Designing a minibinder against a flavodoxin-like protein

A tyrosine stands on one helix of our target, a flavodoxin-like domain-containing protein from Lactobacillaceae. With a neighboring methionine, it offers a nonpolar surface in a site otherwise rich in loops and charged side chains.

Target: MAKVLIATYSRSGRTQGVAEELAQLIDADMYKIEVAPDTFDRDMYKTDEIATEQIKNNQYPKLVSEIPNVDQYDLILVGSPVWRGAPATPVHTFLEQIQNFPGKVASFYTDAGMADGYEDTFKEWAGKLNVLPAHEGSNDLAAWIKRLN

Starting binder, 94 residues: SKYDELRFLHMVAFDAMDQRQKSITPEEVAKQVFSRFAEKNNPDPEYLEKLAKAWVKAANLYKEGKIDFDEAGKLYRKEAKKIFEKFYGSVENQ

Predicted structure:
Amino acid sequence: MAKVLIATYSRSGRTQGVAEELAQLIDADMYKIEVAPDTFDRDMYKTDEIATEQIKNNQYPKLVSEIPNVDQYDLILVGSPVWRGAPATPVHTFLEQIQNFPGKVASFYTDAGMADGYEDTFKEWAGKLNVLPAHEGSNDLAAWIKRLN
Amino acid sequence: SKYDELRFLHMVAFDAMDQRQKSITPEEVAKQVFSRFAEKNNPDPEYLEKLAKAWVKAANLYKEGKIDFDEAGKLYRKEAKKIFEKFYGSVENQ
Repeated sequence: MAKVLIATYSRSGRTQGVAEELAQLIDADMYKIEVAPDTFDRDMYKTDEIATEQIKNNQYPKLVSEIPNVDQYDLILVGSPVWRGAPATPVHTFLEQIQNFPGKVASFYTDAGMADGYEDTFKEWAGKLNVLPAHEGSNDLAAWIKRLN
Repeated sequence: SKYDELRFLHMVAFDAMDQRQKSITPEEVAKQVFSRFAEKNNPDPEYLEKLAKAWVKAANLYKEGKIDFDEAGKLYRKEAKKIFEKFYGSVENQ
């Protein structure tokens, strides 16, 4: 049996809601990717500026939530909103910190955006991790999970 | 690029709708979001008007319960790409 971690960054709770639906479909541990409360702004215009500067300077935000020991998992599902066609920048920090994970990662993203390029950017940020096909949205989650097995 | 501006506009419009705590119409959200975008980016006004109308249509279907949030995003994305291509050419060349 594959042991699964669902690691999720959520701004508005929408991505966290999909993570909770996935946890009803598959036995998994849950981890919230969290940053300091003043890292981003409630105004998405300002958050976009902050995230753009983080990416430009290669200075991604630190996580305030301790990452569990990933050696116990075979699969990590990584949830994110779509920020200007990419994952949210805390996801970069998470992926950077699990580079020695020998298992598989797959991203799910909640999308109120132009998601063109999300999967390519996620794969780039994942570095040497083994990336499986991603999933957009909250529909057909069971079918996606079946394809990952 | 002009396509990056489209990505940004999509993101902020749906974020504003997603974060609303009180009853505000999609028309009011669009006015706030798209006017702010216009002031910052000075786009072709016909282009922006068409985007705003397409967004309001998708957002109203969502608020009326006819489609879910992900479906609204995909519906708007499809229409927004058509509008973009009419004004700026193929998205594949961006």

Nothing here is measured in a laboratory: the structures are computed, and every outcome is a model's judgment of the interface.

That tyrosine is the target's Y45, and the binder's first two helices meet it. The first helix also reaches the target's R11 to R14 and its loop from D111 to D116, which the fourth helix shares. Every substitution is made in the binder, starting from the best design so far, the incumbent.

Design 1. Q: If we change F to L at position 14, would you expect a stronger or weaker binder? A: Neither; predicted binding is comparable. In the first helix, the phenylalanine rests against target A112, while leucine touches target D111 instead. A few hydrogen bonds elsewhere disappear, including binder D68's to target N139. The ring seems dispensable, but the starting design remains the incumbent.

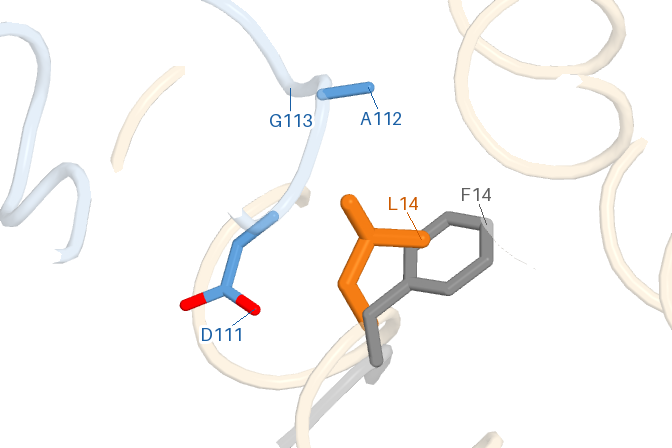
F to L at position 14 near target D111, A112 and G113, with the old side chain gray, the new one orange and target residues blue. These views use one predicted model apiece and draw its polar contacts as dashes; a bond that most other predictions lack is treated as absent in the text.

Design 2. Q: Does F to L at position 8 strengthen binding in the model? A: Yes, it strengthens predicted binding. Both side chains reach from the first helix to target Y45, D48 and R84, so the contacts alone do not explain the gain. Perhaps leucine fits this space more comfortably than a rigid ring. L8 is carried forward in the new incumbent.

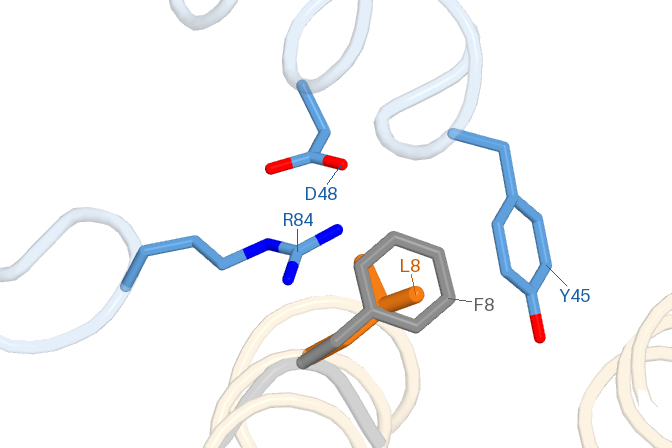
F to L at position 8, with target Y45, D48 and R84.

Design 3. Q: With V to E at position 12, V to I at position 33 and D to A at position 70, should the binder hold more tightly or more loosely? A: Far more loosely, by prediction. Binder V12 lies against target M44 and Y45, a nonpolar patch that glutamate fails to engage. Position 33, in the second helix, loses its backbone hydrogen bond to target Y45. In the fourth helix, alanine gives up the aspartate's hydrogen bonds to target S138 and meets target D111 and E136 instead. The whole binder shifts, and we cannot single out a cause.

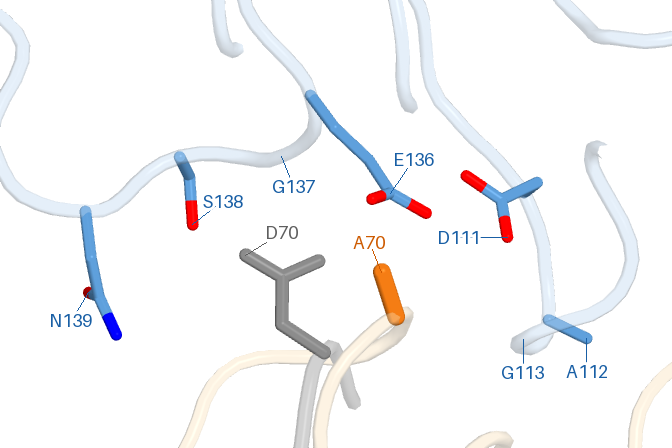
D to A at position 70, with target D111 to G113 and E136 to N139.

Design 4. Q: True or false: with D to G at position 4, the binder and the incumbent are predicted to bind about equally? A: True. The aspartate, early in the first helix, only grazes target R84. Glycine hydrogen-bonds to that arginine through its backbone, so the side chain probably contributes little. The incumbent stays.

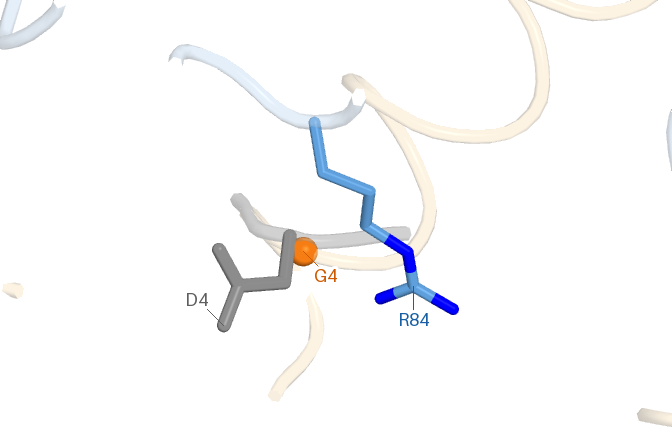
D to G at position 4, with target R84.

Design 5. Q: Should we consider L to Q at position 6, D to N at position 18 and R to H at position 36 a downgrade? A: Yes, a large predicted downgrade. Binder L6 packs against target M114, which polar glutamine hardly reaches. Binder D18 hydrogen-bonds to target S12 and pairs with target R14, while neutral asparagine keeps neither bond. Histidine at 36 retains contact with target Y45 but loses the salt bridge to target D43. Any of these losses could matter.

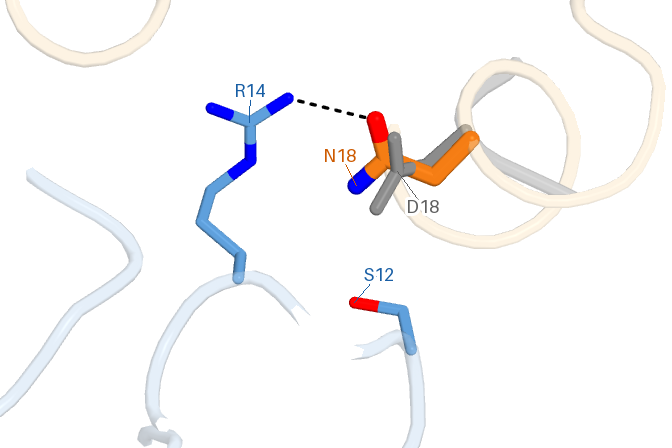
D to N at position 18, with target S12 and R14.

Design 6. Q: Suppose we can afford only designs that improve predicted binding; does Q to M at position 19 qualify? A: It doesn't; predicted binding is flat. In the loop after the first helix, glutamine only brushes target R11 and R42. Methionine settles against target R11 and S12, but added contact at this polar edge apparently buys nothing.

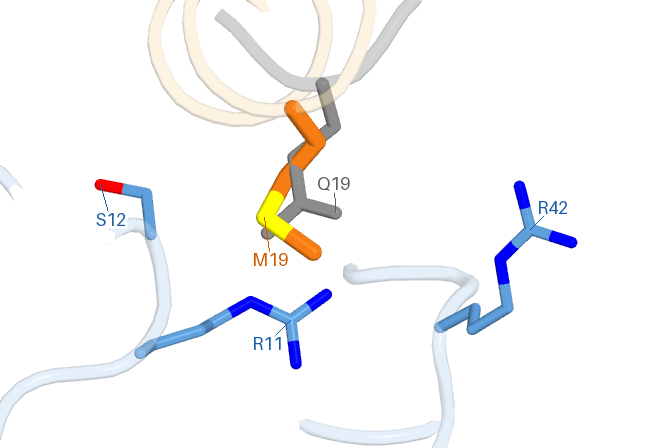
Q to M at position 19, with target R11, S12 and R42.

Design 7. Q: If we change H to V at position 10, R to K at position 36 and F to L at position 69, would you expect a stronger or weaker binder? A: Weaker, in the model. Valine still touches target G113 and M114 but cannot reproduce the histidine's hydrogen bond to the backbone of target A112. Lysine preserves the salt bridge to target D43. Leucine, in the fourth helix, keeps target R14 and loses target D111, while binder D18 loses its salt bridge to R14. The missing polar bonds are plausible causes, though none is isolated.

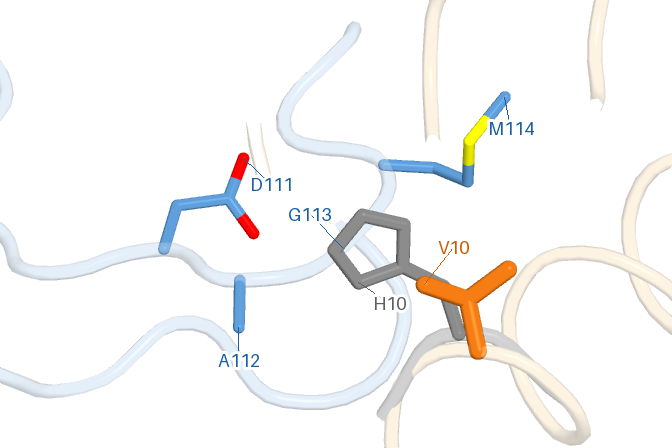
H to V at position 10, with target D111, A112, G113 and M114.

Design 8. Q: Do A to L at position 16, I to L at position 24 and R to K at position 77 strengthen binding in the model? A: Yes, predicted binding improves. Positions 16 and 24 make no lasting target contact before or after, so any effect there is presumably indirect. In the fourth helix, lysine keeps the arginine's contact with target M114 and hydrogen bond to the backbone of target G113, but switches its salt bridge from target E136 to D116. Binder D70 gains a hydrogen bond to target N139, and binder K74 a backbone bond to target A112. The credit belongs to the set, and all three join L8 in the new incumbent.

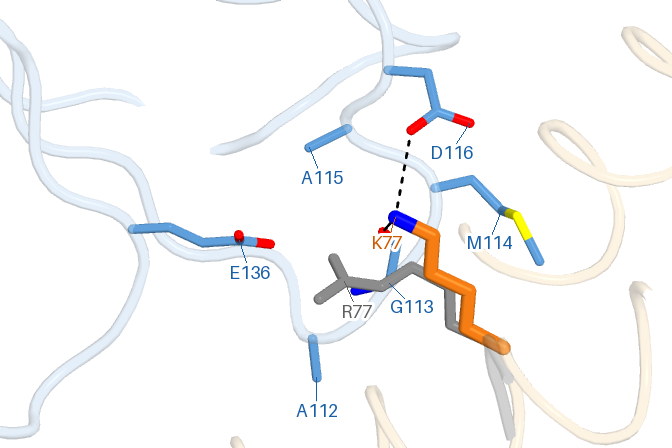
R to K at position 77, with target A112 to D116 and E136.

Design 9. Q: Can you tell me whether L to A at position 8 should make the binder hold more tightly or more loosely? A: Much more loosely, the model predicts. Leucine packs against target Y45 and D48, whereas alanine loses Y45 and scarcely reaches target D48 and R84. This lone substitution suggests that the spot needs enough nonpolar bulk to fill it.

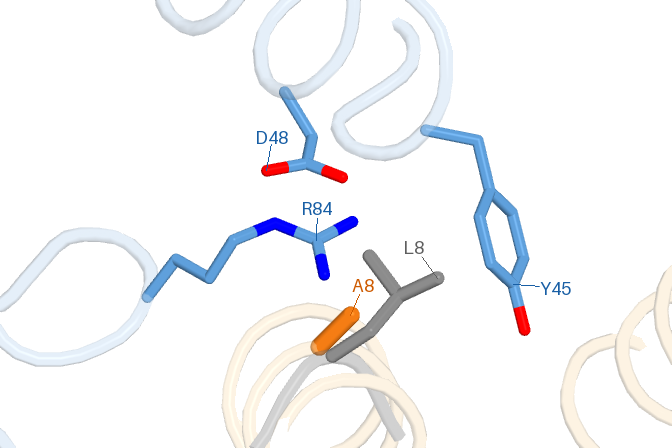
L to A at position 8, with target Y45, D48 and R84.

Design 10. Q: True or false: F to H at position 69 leaves predicted binding about equal to the incumbent's? A: True, about equal. Phenylalanine lies against target R14 and A112. Histidine loses A112 but stays on the arginine and adds a hydrogen bond to it, apparently an even trade. We keep F69.

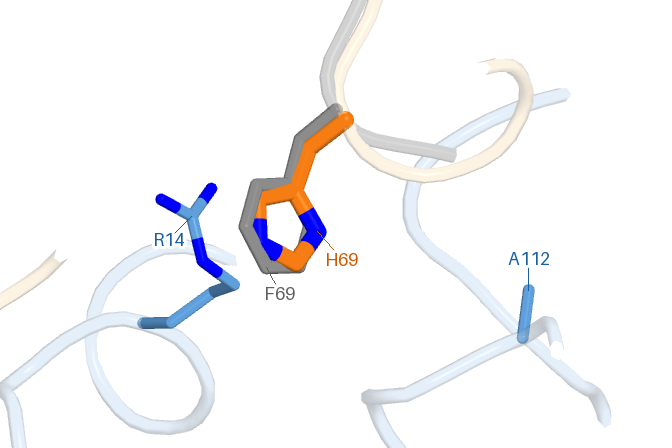
F to H at position 69, with target R14 and A112.

Design 11. Q: Are Y to F at position 3, H to L at position 10 and V to M at position 12 a downgrade? A: Yes, predicted binding falls sharply. Phenylalanine keeps target M114 but lacks the hydroxyl that bonds to target D116. Leucine also touches M114 but loses the histidine's hydrogen bonds to target D111 and G113. Methionine still covers target M44 and Y45, though binder V33 loses its bond to Y45. Nonpolar contact may be insufficient along the target's loop, but the three effects cannot be separated.

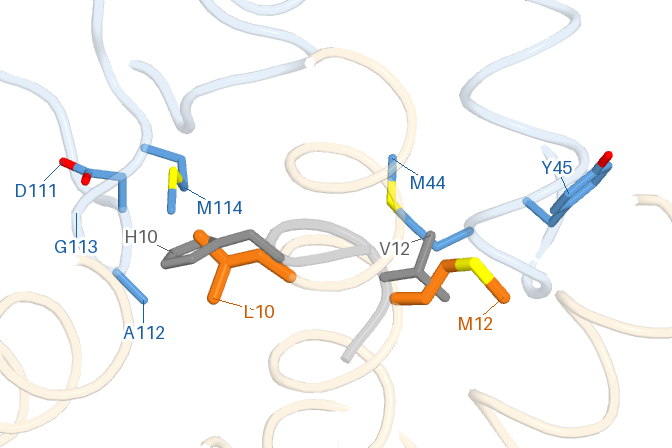
H to L at position 10 and V to M at position 12, with target M44, Y45 and D111 to M114.

Design 12. Q: If only a predicted improvement earns a place, does K to H at position 77 qualify? A: It doesn't; computed binding is level. Histidine keeps target M114 but gives up the lysine's bonds to target G113 and D116. Hydrogen bonds from binder H10 to target A112 and binder D18 to target S12 appear and may compensate. K77 stays, though its salt bridge looks optional.

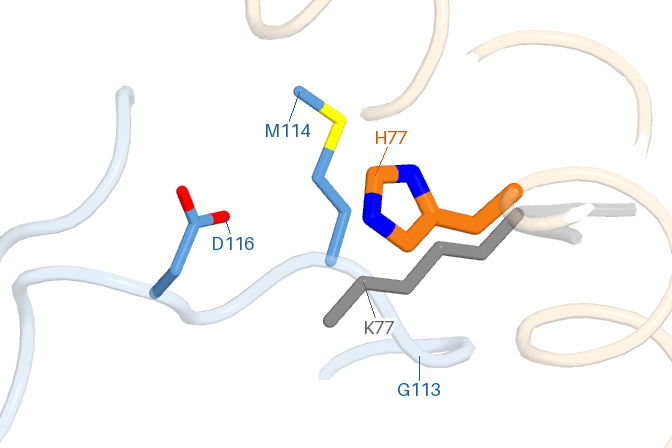
K to H at position 77, with target G113, M114 and D116.

Design 13. Q: With L to R at position 8, R to K at position 36 and Y to F at position 62, would you expect a stronger or weaker binder? A: Far weaker, by prediction. Arginine keeps the leucine's partners and forms salt bridges with target D48 and E49, but brings positive charge close to target R84. Lysine again holds target D43. In the third helix, phenylalanine loses the tyrosine's hydrogen bond to target R14. Repulsion or that lost bond may outweigh the new salt bridges.

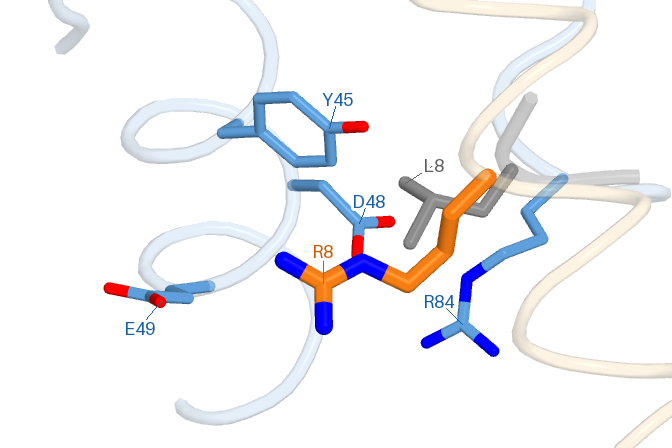
L to R at position 8, with target Y45, D48, E49 and R84.

Design 14. Q: Do Y to F at position 3, L to I at position 8 and Y to E at position 62 strengthen binding in the model? A: No, predicted binding gets much weaker. Phenylalanine loses the hydrogen bond to target D116 and most of its contact with target M114. Isoleucine, which branches nearer the backbone than leucine, keeps target Y45 but exchanges D48 for R84. Glutamate replaces the hydrogen bond to target R14 with a salt bridge. Binder D70 and K81 also lose polar contacts, so the cause is unresolved.

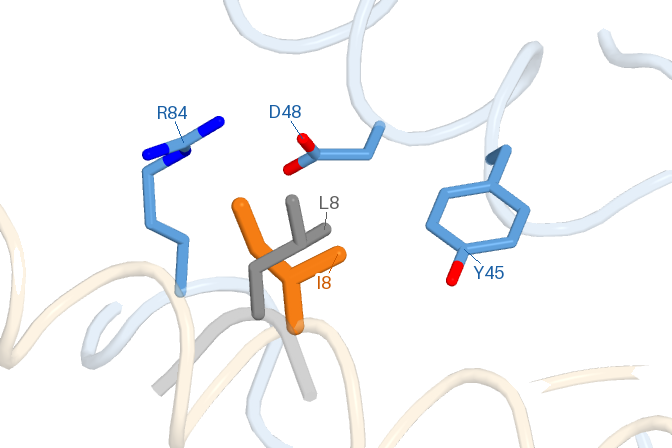
L to I at position 8, with target Y45, D48 and R84.

Design 15. Q: Given L to E at position 8, F to N at position 37 and K to Y at position 40, should the binder hold more tightly or more loosely? A: Far more loosely, and the model cannot place it reliably, so we have no new contacts to read. In the incumbent, L8 lies on target Y45 and D48, F37 grazes Y45, and K40 pairs with target E49. Putting an acid near D48 while removing the second helix's partner for E49 could be costly, but that is only inference.

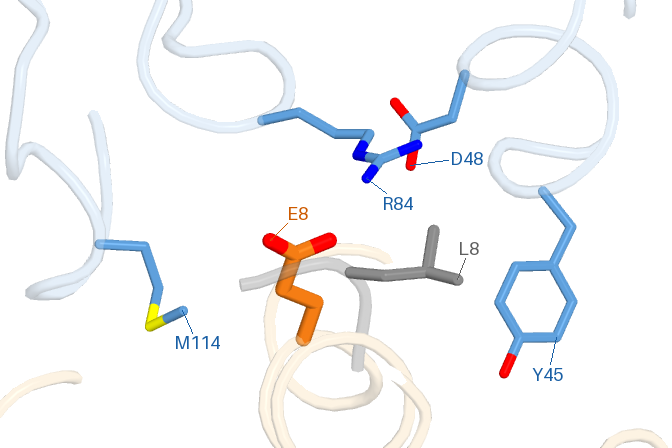
L to E at position 8, with target Y45, D48, R84 and M114.

Design 16. Q: True or false: with Y to E at position 62 alone, predicted binding about equals the incumbent's? A: False; it is worse. The tyrosine's hydrogen bond to target R14 becomes a salt bridge, and binder D18 gains contacts with target S12 and R14, so the contacts do not explain the decline. The drop is smaller than in design 14, suggesting that the substitutions at 3 and 8, one or both, add a cost there.

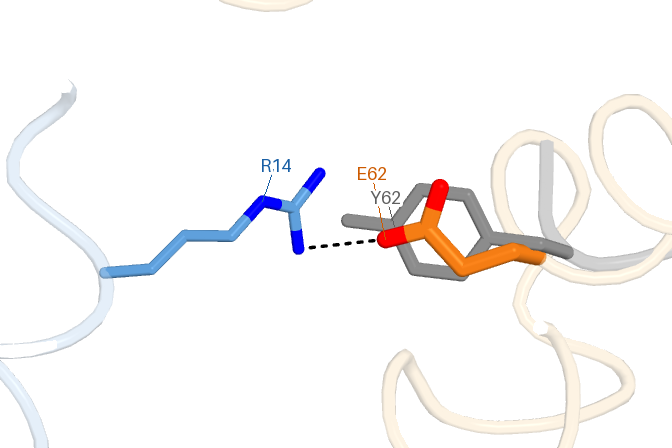
Y to E at position 62, with target R14.

Design 17. Q: Should we consider D to H at position 68 a downgrade? A: Yes, a large one in the prediction. In the loop before the fourth helix, aspartate hydrogen-bonds to target N139, while histidine finds no stable partner. Binder D70 also loses N139, and binder K74 loses target A112. Since design 1 loses the D68 bond without penalty, the aspartate may matter for positioning the fourth helix as well.

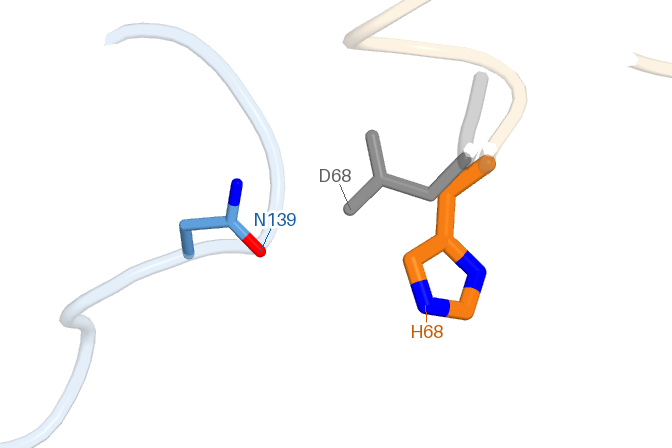
D to H at position 68, with target N139.

The best overall is design 8, predicted to bind far better than the start, with a confidently modelled interface. It carries F to L at position 8, A to L at position 16, I to L at position 24 and R to K at position 77.

Final binder: SKYDELRLLHMVAFDLMDQRQKSLTPEEVAKQVFSRFAEKNNPDPEYLEKLAKAWVKAANLYKEGKIDFDEAGKLYKKEAKKIFEKFYGSVENQ

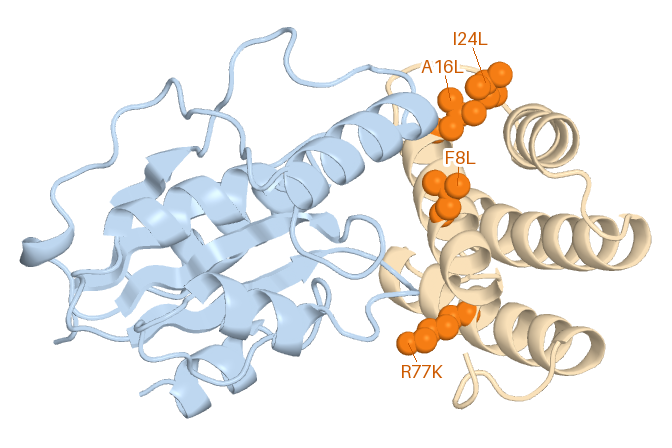
The final complex, with the target pale blue, the binder pale orange and side chains that differ from the start as orange spheres.

What does this target want? The predictions favor nonpolar side chains against its M44 and Y45. The clearest case is binder position 8, where leucine beats both phenylalanine and alanine, with binder M11 and V12 completing the patch. Single substitutions also favor aspartate at binder position 68, facing target N139, and tyrosine over glutamate at 62, facing target R14.

Grouped substitutions give less certain support to the rest. They favor binder L6 against target M114, and hydrogen-bonding side chains at Y3, H10 and D70 along the target's loops. They also favor opposite charges, with binder D18, R36 and K40 facing target R14, D43 and E49.

Binder positions 4, 14, 19, 69 and 77 each tolerate the single substitution tried. The predictions argue against shrinking position 8 and, more tentatively, against putting charge at 8 or 12 or stripping polar groups from the loop contacts. A new salt bridge alone is no reason to expect tighter binding.